Mutating an antibody Fv against a SUKH-4 family immunity protein

The target was a Streptomyces SUKH-4 family immunity protein, possibly a single domain: MEGASPAPLPGPPLLGTKTAAGPALLTDATTTTAAALPQLFSTARVLRTPPESLPPGLTDVTARRVLTDIGLPTMQEKGIRLEPDYDKFLSELPWTQGLQPPAETGPFFQIGLWSGAELVIDGPTGHILRMPRSTDESGLDGYLVATNLDRFLAMVTWWITGRRILNTIENRDEEHLFRQHIEDAVWIIDNAGSRAQIWTYALYND

The starting Fv: VH: EVQLAESGGGLVQPGGSLRLSCAASGFTLKKYAMHWVRQVTGNGLEWVSTIRYEGYTYYSDSVKGRFTVSRENAKNALFLQINGLRAGDTAVYYCARDTGNSYSDFVLWGRGTLVTVSS VL: DIQMTQSPSSLSASLGDRVTITCRASQTVDDALNWYQQKPGKAPKLLIYGASFLEIGVPSRFSGSGSGTDFTLTISSLQPEDFATYYCQQYRLRSPTTFGQGTRLEIK

Predicted structure:
Amino acid sequence: MEGASPAPLPGPPLLGTKTAAGPALLTDATTTTAAALPQLFSTARVLRTPPESLPPGLTDVTARRVLTDIGLPTMQEKGIRLEPDYDKFLSELPWTQGLQPPAETGPFFQIGLWSGAELVIDGPTGHILRMPRSTDESGLDGYLVATNLDRFLAMVTWWITGRRILNTIENRDEEHLFRQHIEDAVWIIDNAGSRAQIWTYALYND
Amino acid sequence: EVQLAESGGGLVQPGGSLRLSCAASGFTLKKYAMHWVRQVTGNGLEWVSTIRYEGYTYYSDSVKGRFTVSRENAKNALFLQINGLRAGDTAVYYCARDTGNSYSDFVLWGRGTLVTVSS
Amino acid sequence: DIQMTQSPSSLSASLGDRVTITCRASQTVDDALNWYQQKPGKAPKLLIYGASFLEIGVPSRFSGSGSGTDFTLTISSLQPEDFATYYCQQYRLRSPTTFGQGTRLEIK
Repeated sequence: MEGASPAPLPGPPLLGTKTAAGPALLTDATTTTAAALPQLFSTARVLRTPPESLPPGLTDVTARRVLTDIGLPTMQEKGIRLEPDYDKFLSELPWTQGLQPPAETGPFFQIGLWSGAELVIDGPTGHILRMPRSTDESGLDGYLVATNLDRFLAMVTWWITGRRILNTIENRDEEHLFRQHIEDAVWIIDNAGSRAQIWTYALYND
Repeated sequence: EVQLAESGGGLVQPGGSLRLSCAASGFTLKKYAMHWVRQVTGNGLEWVSTIRYEGYTYYSDSVKGRFTVSRENAKNALFLQINGLRAGDTAVYYCARDTGNSYSDFVLWGRGTLVTVSS
Repeated sequence: DIQMTQSPSSLSASLGDRVTITCRASQTVDDALNWYQQKPGKAPKLLIYGASFLEIGVPSRFSGSGSGTDFTLTISSLQPEDFATYYCQQYRLRSPTTFGQGTRLEIK
């Protein structure tokens, strides 16, 4: 579509919540995530980590608060796998040998997988990274998928919610526009993290 | 070895046409949003056109209706057909690759190709 | 369109100086602002994205700050390779991306 409107498009509504204004909703990612996670996943699947179980190297305040106060969903959907009940959850992982190291220095703590690559938290910064498995991964650019855990969960919530709705749209032009709305929501929540190609690639190659 | 290389620039009369080419090597062009950005000598940069990896195209108001961006996946190449050229279109034309989110993060650039519209 | 205005348009500085370049948007662009460096005869090079994040391979003497309408690029200790022209770029969602007019940094 040539000459697409320059005005912001409204994002898809969250499950079980009434969308206010898109920008206002997106400036309160923690509140949105806390309200949305149990509605998107069963309450029993959102698991909090006891404060005493947090690794000492995980010093980022936002990551600690999210893990203890909100929790992570046990889920595997649309290529994302989170397992807060896994016995190696938050175990330290070294950066993949042979890859250019990221700006983040670690220690890195595993929280799941995304399309076969590791999802980790950088302890000091709280950055969420997708760690490729090898130098030969024909892959997707961008290690940084979110700038903190709170934003990551909000992005996942919108991305999963949108992709579930997408399955119900029959009109091709509406389907395409809705894919752009999902992409926009991810960008609005975390501009820097949205640069990771995996967000867009998986959305348009489902 | 990842690089972009533009060609097809030259001297053209007002109202004329050119087809600019951008060859990509070291990556699969279809996996990325690709952009054209131009620069008038001694002046600033101006976004011209985008083709998203799903094939949708966007144009700046200054070129809309005159320029057409396209790609040929088999050739791993991006193209810009530039018609109805005016003096104000004289510039170095760069192709650029996005980071993959299609929001105009121009992380990889070619060396550019000069288009001169004689006055 | 969102107009981007850089200040100053040119600047002379000596090696080791702290250099500050500013960029102002005609309306809010939130944090959707990039900084580029361009040397004569070369394509622009991305330095800073998202107002404050360093692109891979960019020296730590470069930093960016700001949000909304006012943004700053800082070089903490100027090196010989930093003499170039610098551009800001807004990429606010669903607006055509636009660049500032450039700031030329020259050796004093």

All structures and binding outcomes here were computed, not measured. Binder residues carry HC (heavy chain) or LC (light chain), numbered sequentially along each chain; unlabelled residues are the target's.

Both CDR3 loops sat against a target helix bearing Asp184 and Trp187. CDR-H2 lay near His176 and Tyr204, while HC Asp105 and LC Glu55 paired with Arg195. Each mutant was built on and compared with the template, the best design so far.

The first mutant was HC Arg52Ile/LC Tyr91Gln/LC Arg94Glu. The arginines had formed salt bridges with Glu183 and Asp184, respectively, and the tyrosine had touched Trp187 and hydrogen-bonded to Asn191. The thing to know about this trio is that it greatly weakened the predicted interaction. No reliable pose emerged. Removing two salt bridges and putting an acid near Asp184 plausibly contributed.

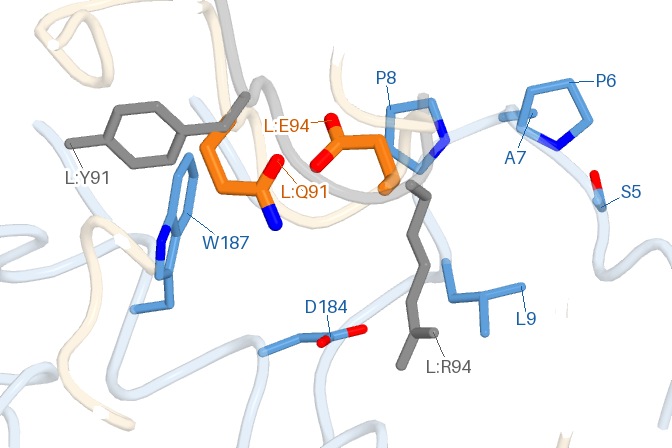
LC Arg94Glu/LC Tyr91Gln overlaid on the template's pose near Asp184 and Trp187, with old side chains gray, new ones orange and target residues blue. Here and below, any dashes link polar atoms that lie close in one sampled model; some don't hold up in repeat predictions, and the text doesn't count them.

In HC Asn101Lys/HC Ser102Tyr/LC Leu93Val, the asparagine had hydrogen-bonded to Ser194, the serine had grazed Glu183, and the leucine had rested against Asp184, Trp187 and Ile188. This mutant probably bound far worse, by prediction. Its placement was uncertain; the larger CDR-H3 side chains may have crowded the helix.

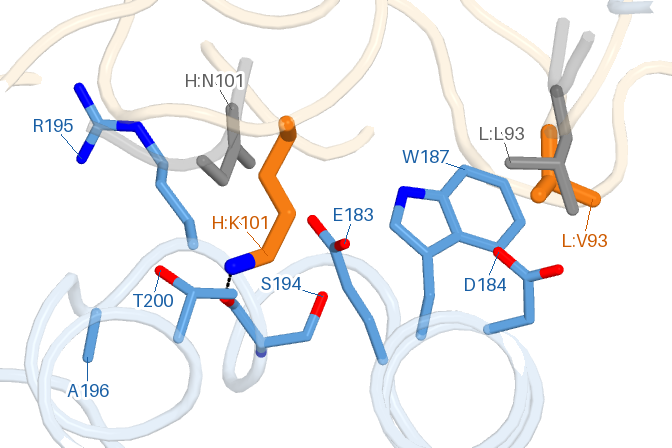
HC Asn101Lys/LC Leu93Val near Trp187, Ser194 and Arg195.

HC Tyr58Leu/HC Tyr59Arg/HC Ser102Thr changed light contacts with Ala4 and Gln180, with Glu2, and with Glu183, respectively. Modelled with the target, it seemed no different as a binder, and the template stayed. HC Leu58 met Pro6 and HC Arg59 paired with Glu2, but HC Tyr103 lost its hydrogen bond to Asp184, so gains and losses may have cancelled.

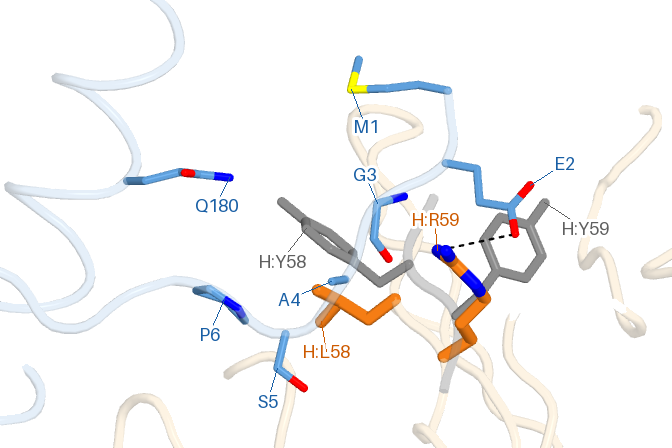
HC Tyr58Leu/HC Tyr59Arg near Glu2, Ala4 and Pro6.

HC Tyr103Pro/LC Leu93Pro/LC Arg94Trp replaced three residues touching Asp184, the first two also touching Trp187. Where these changes were made, predicted affinity fell sharply. The model could not settle on a pose. The salt bridge was no longer possible, and prolines may have distorted both CDR3 loops.

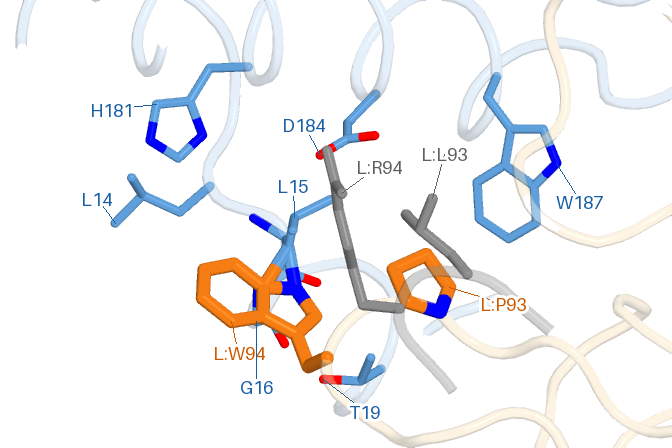
LC Arg94Trp/LC Leu93Pro near Asp184 and Trp187.

Next came HC Tyr59Lys/HC Tyr103Trp/LC Ser95Gly. The tyrosines had met Glu2 and the Asp184–Trp187 patch, respectively; the serine had no lasting contact. The combination greatly weakened the predicted interaction. With no dependable pose the cause was unclear, though tryptophan is bulkier and lacks the hydroxyl suited to Asp184.

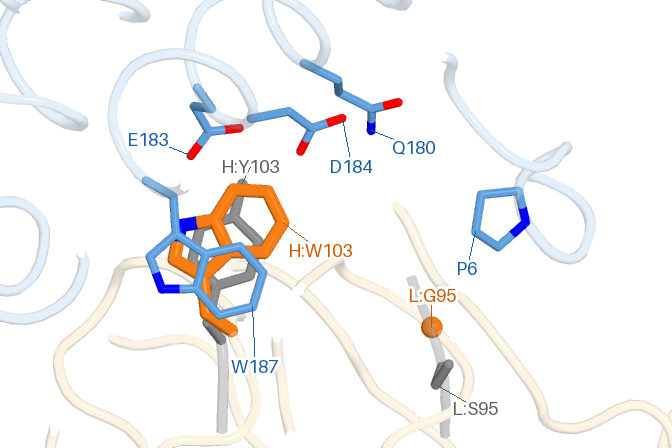
HC Tyr103Trp/LC Ser95Gly near Pro6, Asp184 and Trp187.

HC Tyr103Gly/LC Tyr49Asn removed the ring against Trp187 and a framework ring against Ala192 and Arg195. The mutant was predicted to bind worse. HC Gly103 only brushed Trp187, while LC Asn49 hydrogen-bonded to Arg195 and HC Ser102 to Glu183. New polar bonds apparently could not replace the lost aromatic surface.

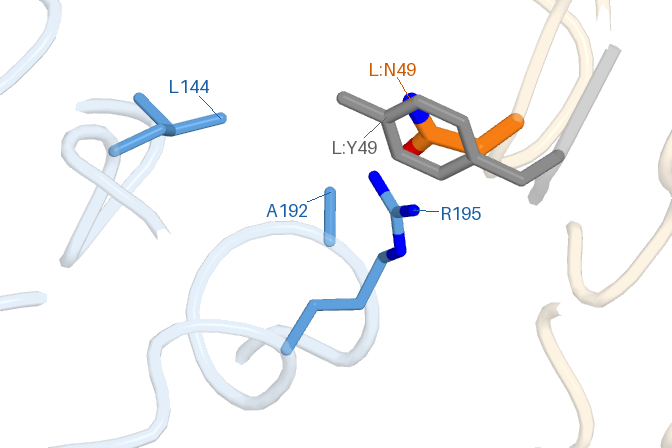
LC Tyr49Asn near Leu144, Ala192 and Arg195.

In HC Thr99Asp/LC Leu93Tyr, the threonine had leaned on Arg195 and the leucine on Asp184, Trp187 and Ile188. In the model this seemed a far weaker binder, with no trustworthy pose. Tyrosine may have been too large for the leucine's niche, though the aspartate could share the blame.

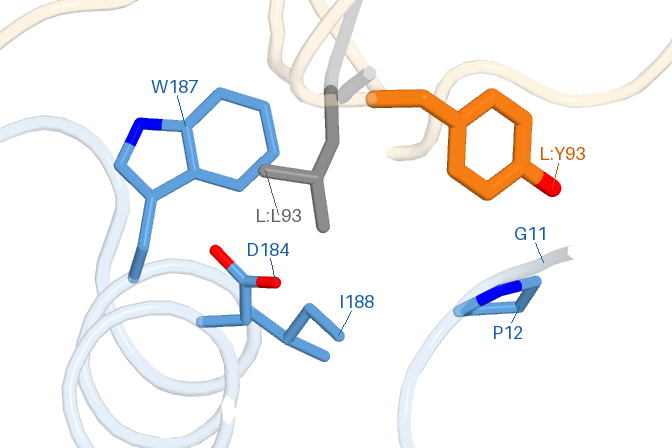
LC Leu93Tyr near Asp184, Trp187 and Ile188.

HC Asp105Glu/LC Tyr91Arg/LC Leu93Ile altered a salt-bridge partner of Arg195 and two neighbours of Trp187. With these changes, predicted affinity dropped steeply. The pose was unresolved. Two substitutions were conservative, making a charge beside Trp187 the obvious suspect, although even isoleucine differs from leucine in shape.

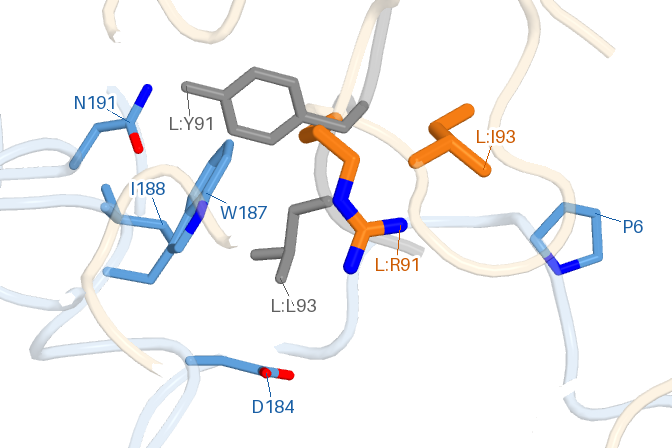
LC Leu93Ile/LC Tyr91Arg overlaid on the template's pose near Trp187, Ile188 and Asn191.

In HC Lys31Ser/HC Thr99Pro, the lysine's backbone had hydrogen-bonded to Gln197 and the threonine had touched Arg195. This pair strengthened the predicted interaction and became the template. Both contacts survived a shift in pose, so they explained little. Proline may have stiffened CDR-H3 in a useful shape.

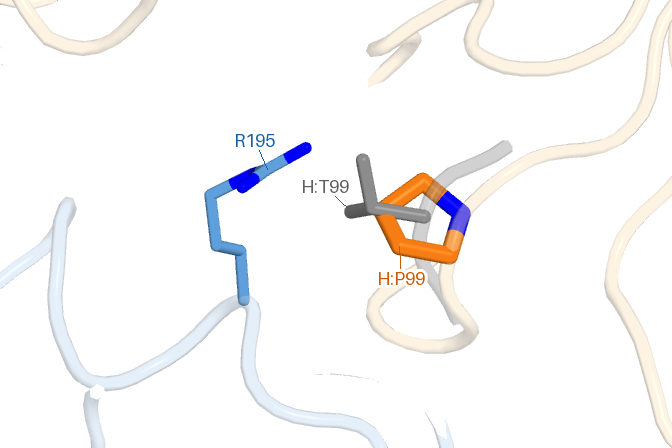
HC Thr99Pro beside Arg195.

HC Arg97Tyr/HC Tyr103Leu/LC Tyr91Leu replaced the salt-bridge partner of Asp141 and two rings against Trp187. The mutant was expected to bind far worse. The pose moved, neither new HC residue held a contact, and LC Leu91 only skimmed Trp187 and Asn191. Losing both charge pairing and aromatic packing probably outweighed a new bridge from LC Asp31 to Arg151.

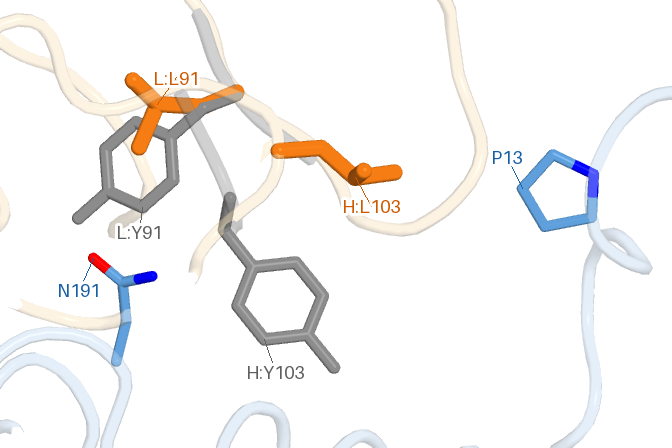
LC Tyr91Leu/HC Tyr103Leu near Pro13 and Asn191, with the template overlaid on the new pose.

In HC Glu54Asp/HC Asp98Ser/HC Ser102Pro, the glutamate had hydrogen-bonded to Gln180 and touched Tyr204, the aspartate had no steady partner, and the serine had grazed Glu183. The modelled mutant seemed a far stronger binder and became the template. HC Asp54 kept both contacts, and in a shifted pose HC Gly100 gained a backbone-to-backbone bond with Arg195. As neither changed CDR-H3 residue held the target, they may have acted through loop shape.

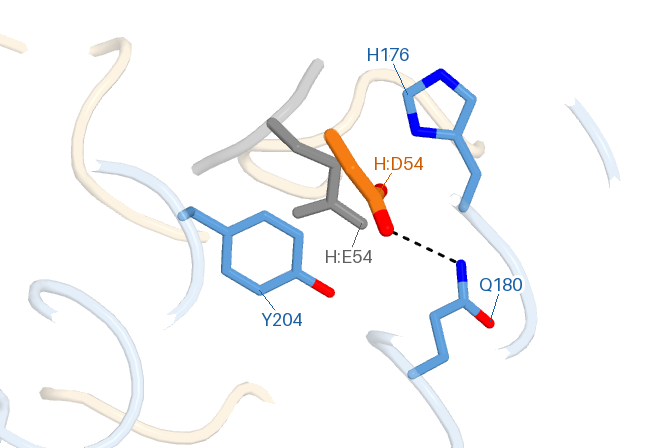
HC Glu54Asp near His176, Gln180 and Tyr204.

In HC Tyr53Arg/LC Asp31Asn/LC Glu55Gln, the tyrosine had touched Glu183, Thr200 and Tyr204, the aspartate had hydrogen-bonded to Asn191, and the glutamate had paired with Arg195. Predicted affinity climbed, and all three were carried forward. The pose shifted: HC Arg53 lay against Tyr204, LC Asn31 kept its bond, and HC Val2 reached Leu140. LC Gln55 gave up the salt bridge, but a less negative binder may have suited this acid-rich site.

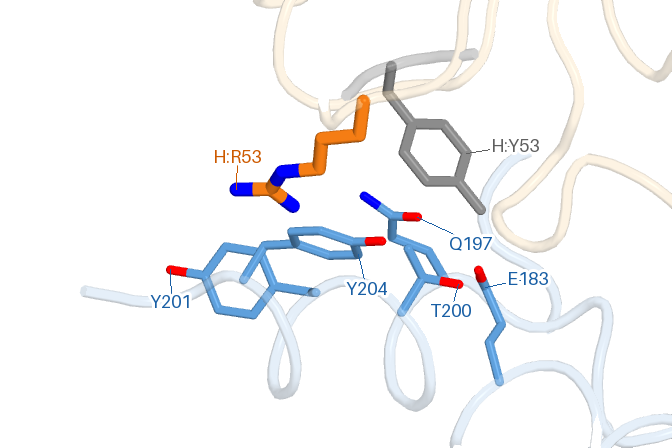
HC Tyr53Arg near Glu183, Thr200 and Tyr204.

HC Arg53Tyr/HC Pro99Thr/HC Pro102Ser restored three starting residues, at positions touching Tyr204, Asp141 and Arg195, and (faintly) Glu183. The reversion weakened the predicted interaction. Those contacts persisted and HC Thr99 added a bond to Arg195, but the pose moved and contacts with Leu140 and Leu177 were lost. This fitted a role for proline stiffness without separating it from the arginine's charge.

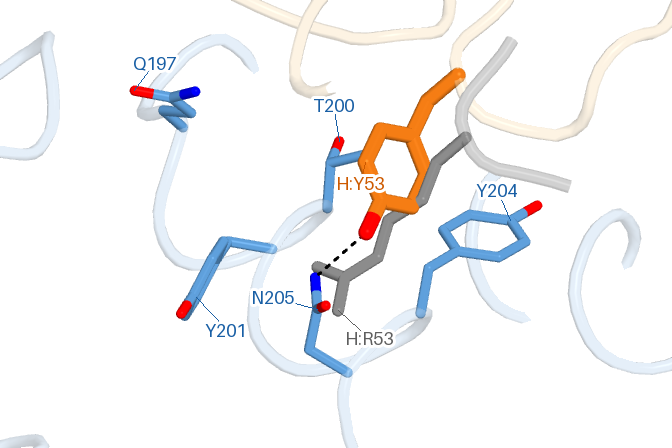
HC Arg53Tyr near Gln197, Thr200 and Tyr204.

In HC Tyr56Phe/LC Ala32Ser, the tyrosine had rested on Leu177 and the alanine on Trp187. The mutant probably bound worse, according to the model. HC Phe56 met Met1 instead, and LC Ser32 added a bond to Asn191, while HC Tyr103 lost its backbone bond to Trp187. The added hydroxyl may have disturbed the fit around that tryptophan.

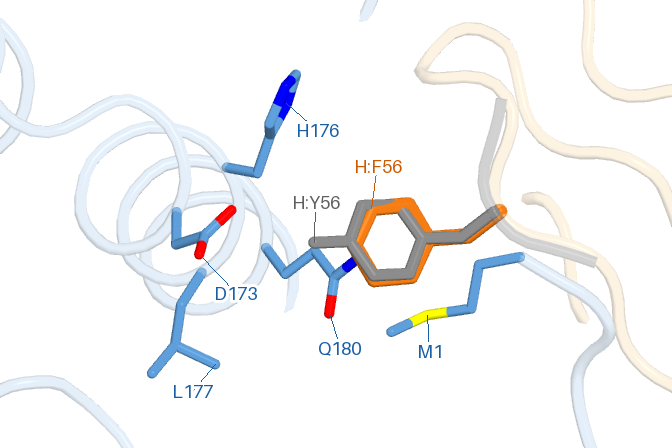
HC Tyr56Phe near Met1, His176 and Leu177.

In LC Tyr49Trp/LC Tyr91Phe, the first tyrosine had touched Leu144 and Arg195, and the second Trp187 and Asn191. As modelled, this seemed a far weaker binder. LC Phe91 kept Trp187 but had no hydroxyl for Asn191, and LC Trp49 traded Leu144 for Ala192 as the pose shifted. Either the missing bond or the larger ring could have been responsible.

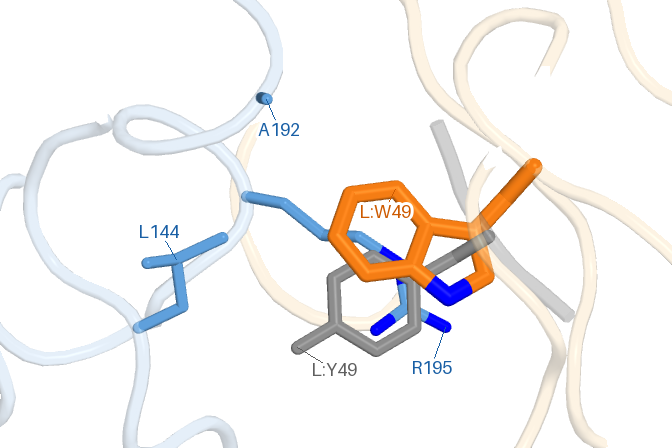
LC Tyr49Trp near Leu144, Ala192 and Arg195.

In HC Gly100Val/HC Val107Ala/LC Phe53Ser, the glycine's backbone had bonded to Arg195, the valine had touched Leu140, and the phenylalanine had covered His127, Leu144, Thr147 and Ala192. Predicted affinity fell steeply, and no convincing pose was found. Valine may have blocked the close backbone approach while the other changes removed hydrophobic surface.

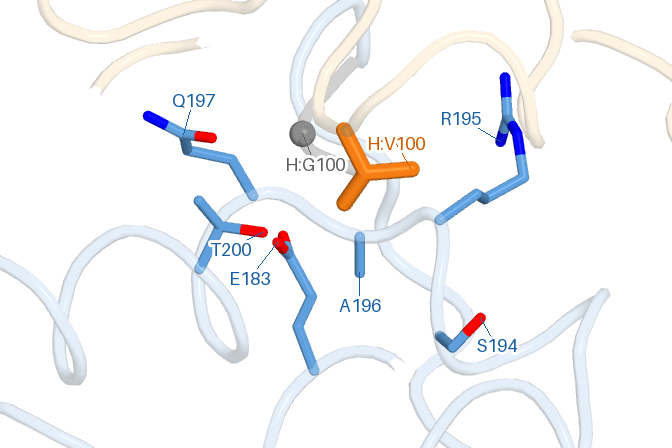
HC Gly100Val overlaid on the template's pose near Ser194, Arg195 and Ala196.

The best design overall carried HC Lys31Ser/Tyr53Arg/Glu54Asp/Asp98Ser/Thr99Pro/Ser102Pro and LC Asp31Asn/Glu55Gln. It had a confidently modelled interface and was predicted to bind far better than the start.

Its sequence: VH: EVQLAESGGGLVQPGGSLRLSCAASGFTLKSYAMHWVRQVTGNGLEWVSTIRRDGYTYYSDSVKGRFTVSRENAKNALFLQINGLRAGDTAVYYCARSPGNPYSDFVLWGRGTLVTVSS VL: DIQMTQSPSSLSASLGDRVTITCRASQTVDNALNWYQQKPGKAPKLLIYGASFLQIGVPSRFSGSGSGTDFTLTISSLQPEDFATYYCQQYRLRSPTTFGQGTRLEIK

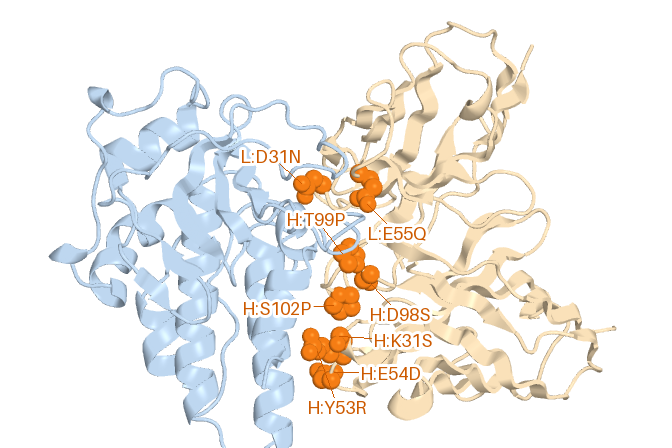
The whole final complex, with the target pale blue, the binder pale orange and side chains differing from the start as orange spheres.

Changes always came in groups, so individual roles remained inferences. The predictions favored surrounding Trp187 with HC Tyr103, LC Tyr91, LC Leu93 and a small LC Ala32, with the LC Tyr91 hydroxyl available to Asn191. They favored arginines at HC 52, HC 97 and LC 94 facing Glu183, Asp141 and Asp184. Around Arg195 they favored HC Asp105, LC Tyr49 and a CDR-H3 with glycine at 100 and prolines at 99 and 102. LC Phe53 and HC Val107 supplied hydrophobic cover for Leu144 and Leu140, and fewer binder acids accompanied two of the gains. They disfavored combinations that removed those arginines, reshaped or charged the side chains around Trp187, added bulk at HC 100–101, or traded aromatic packing for small polar residues.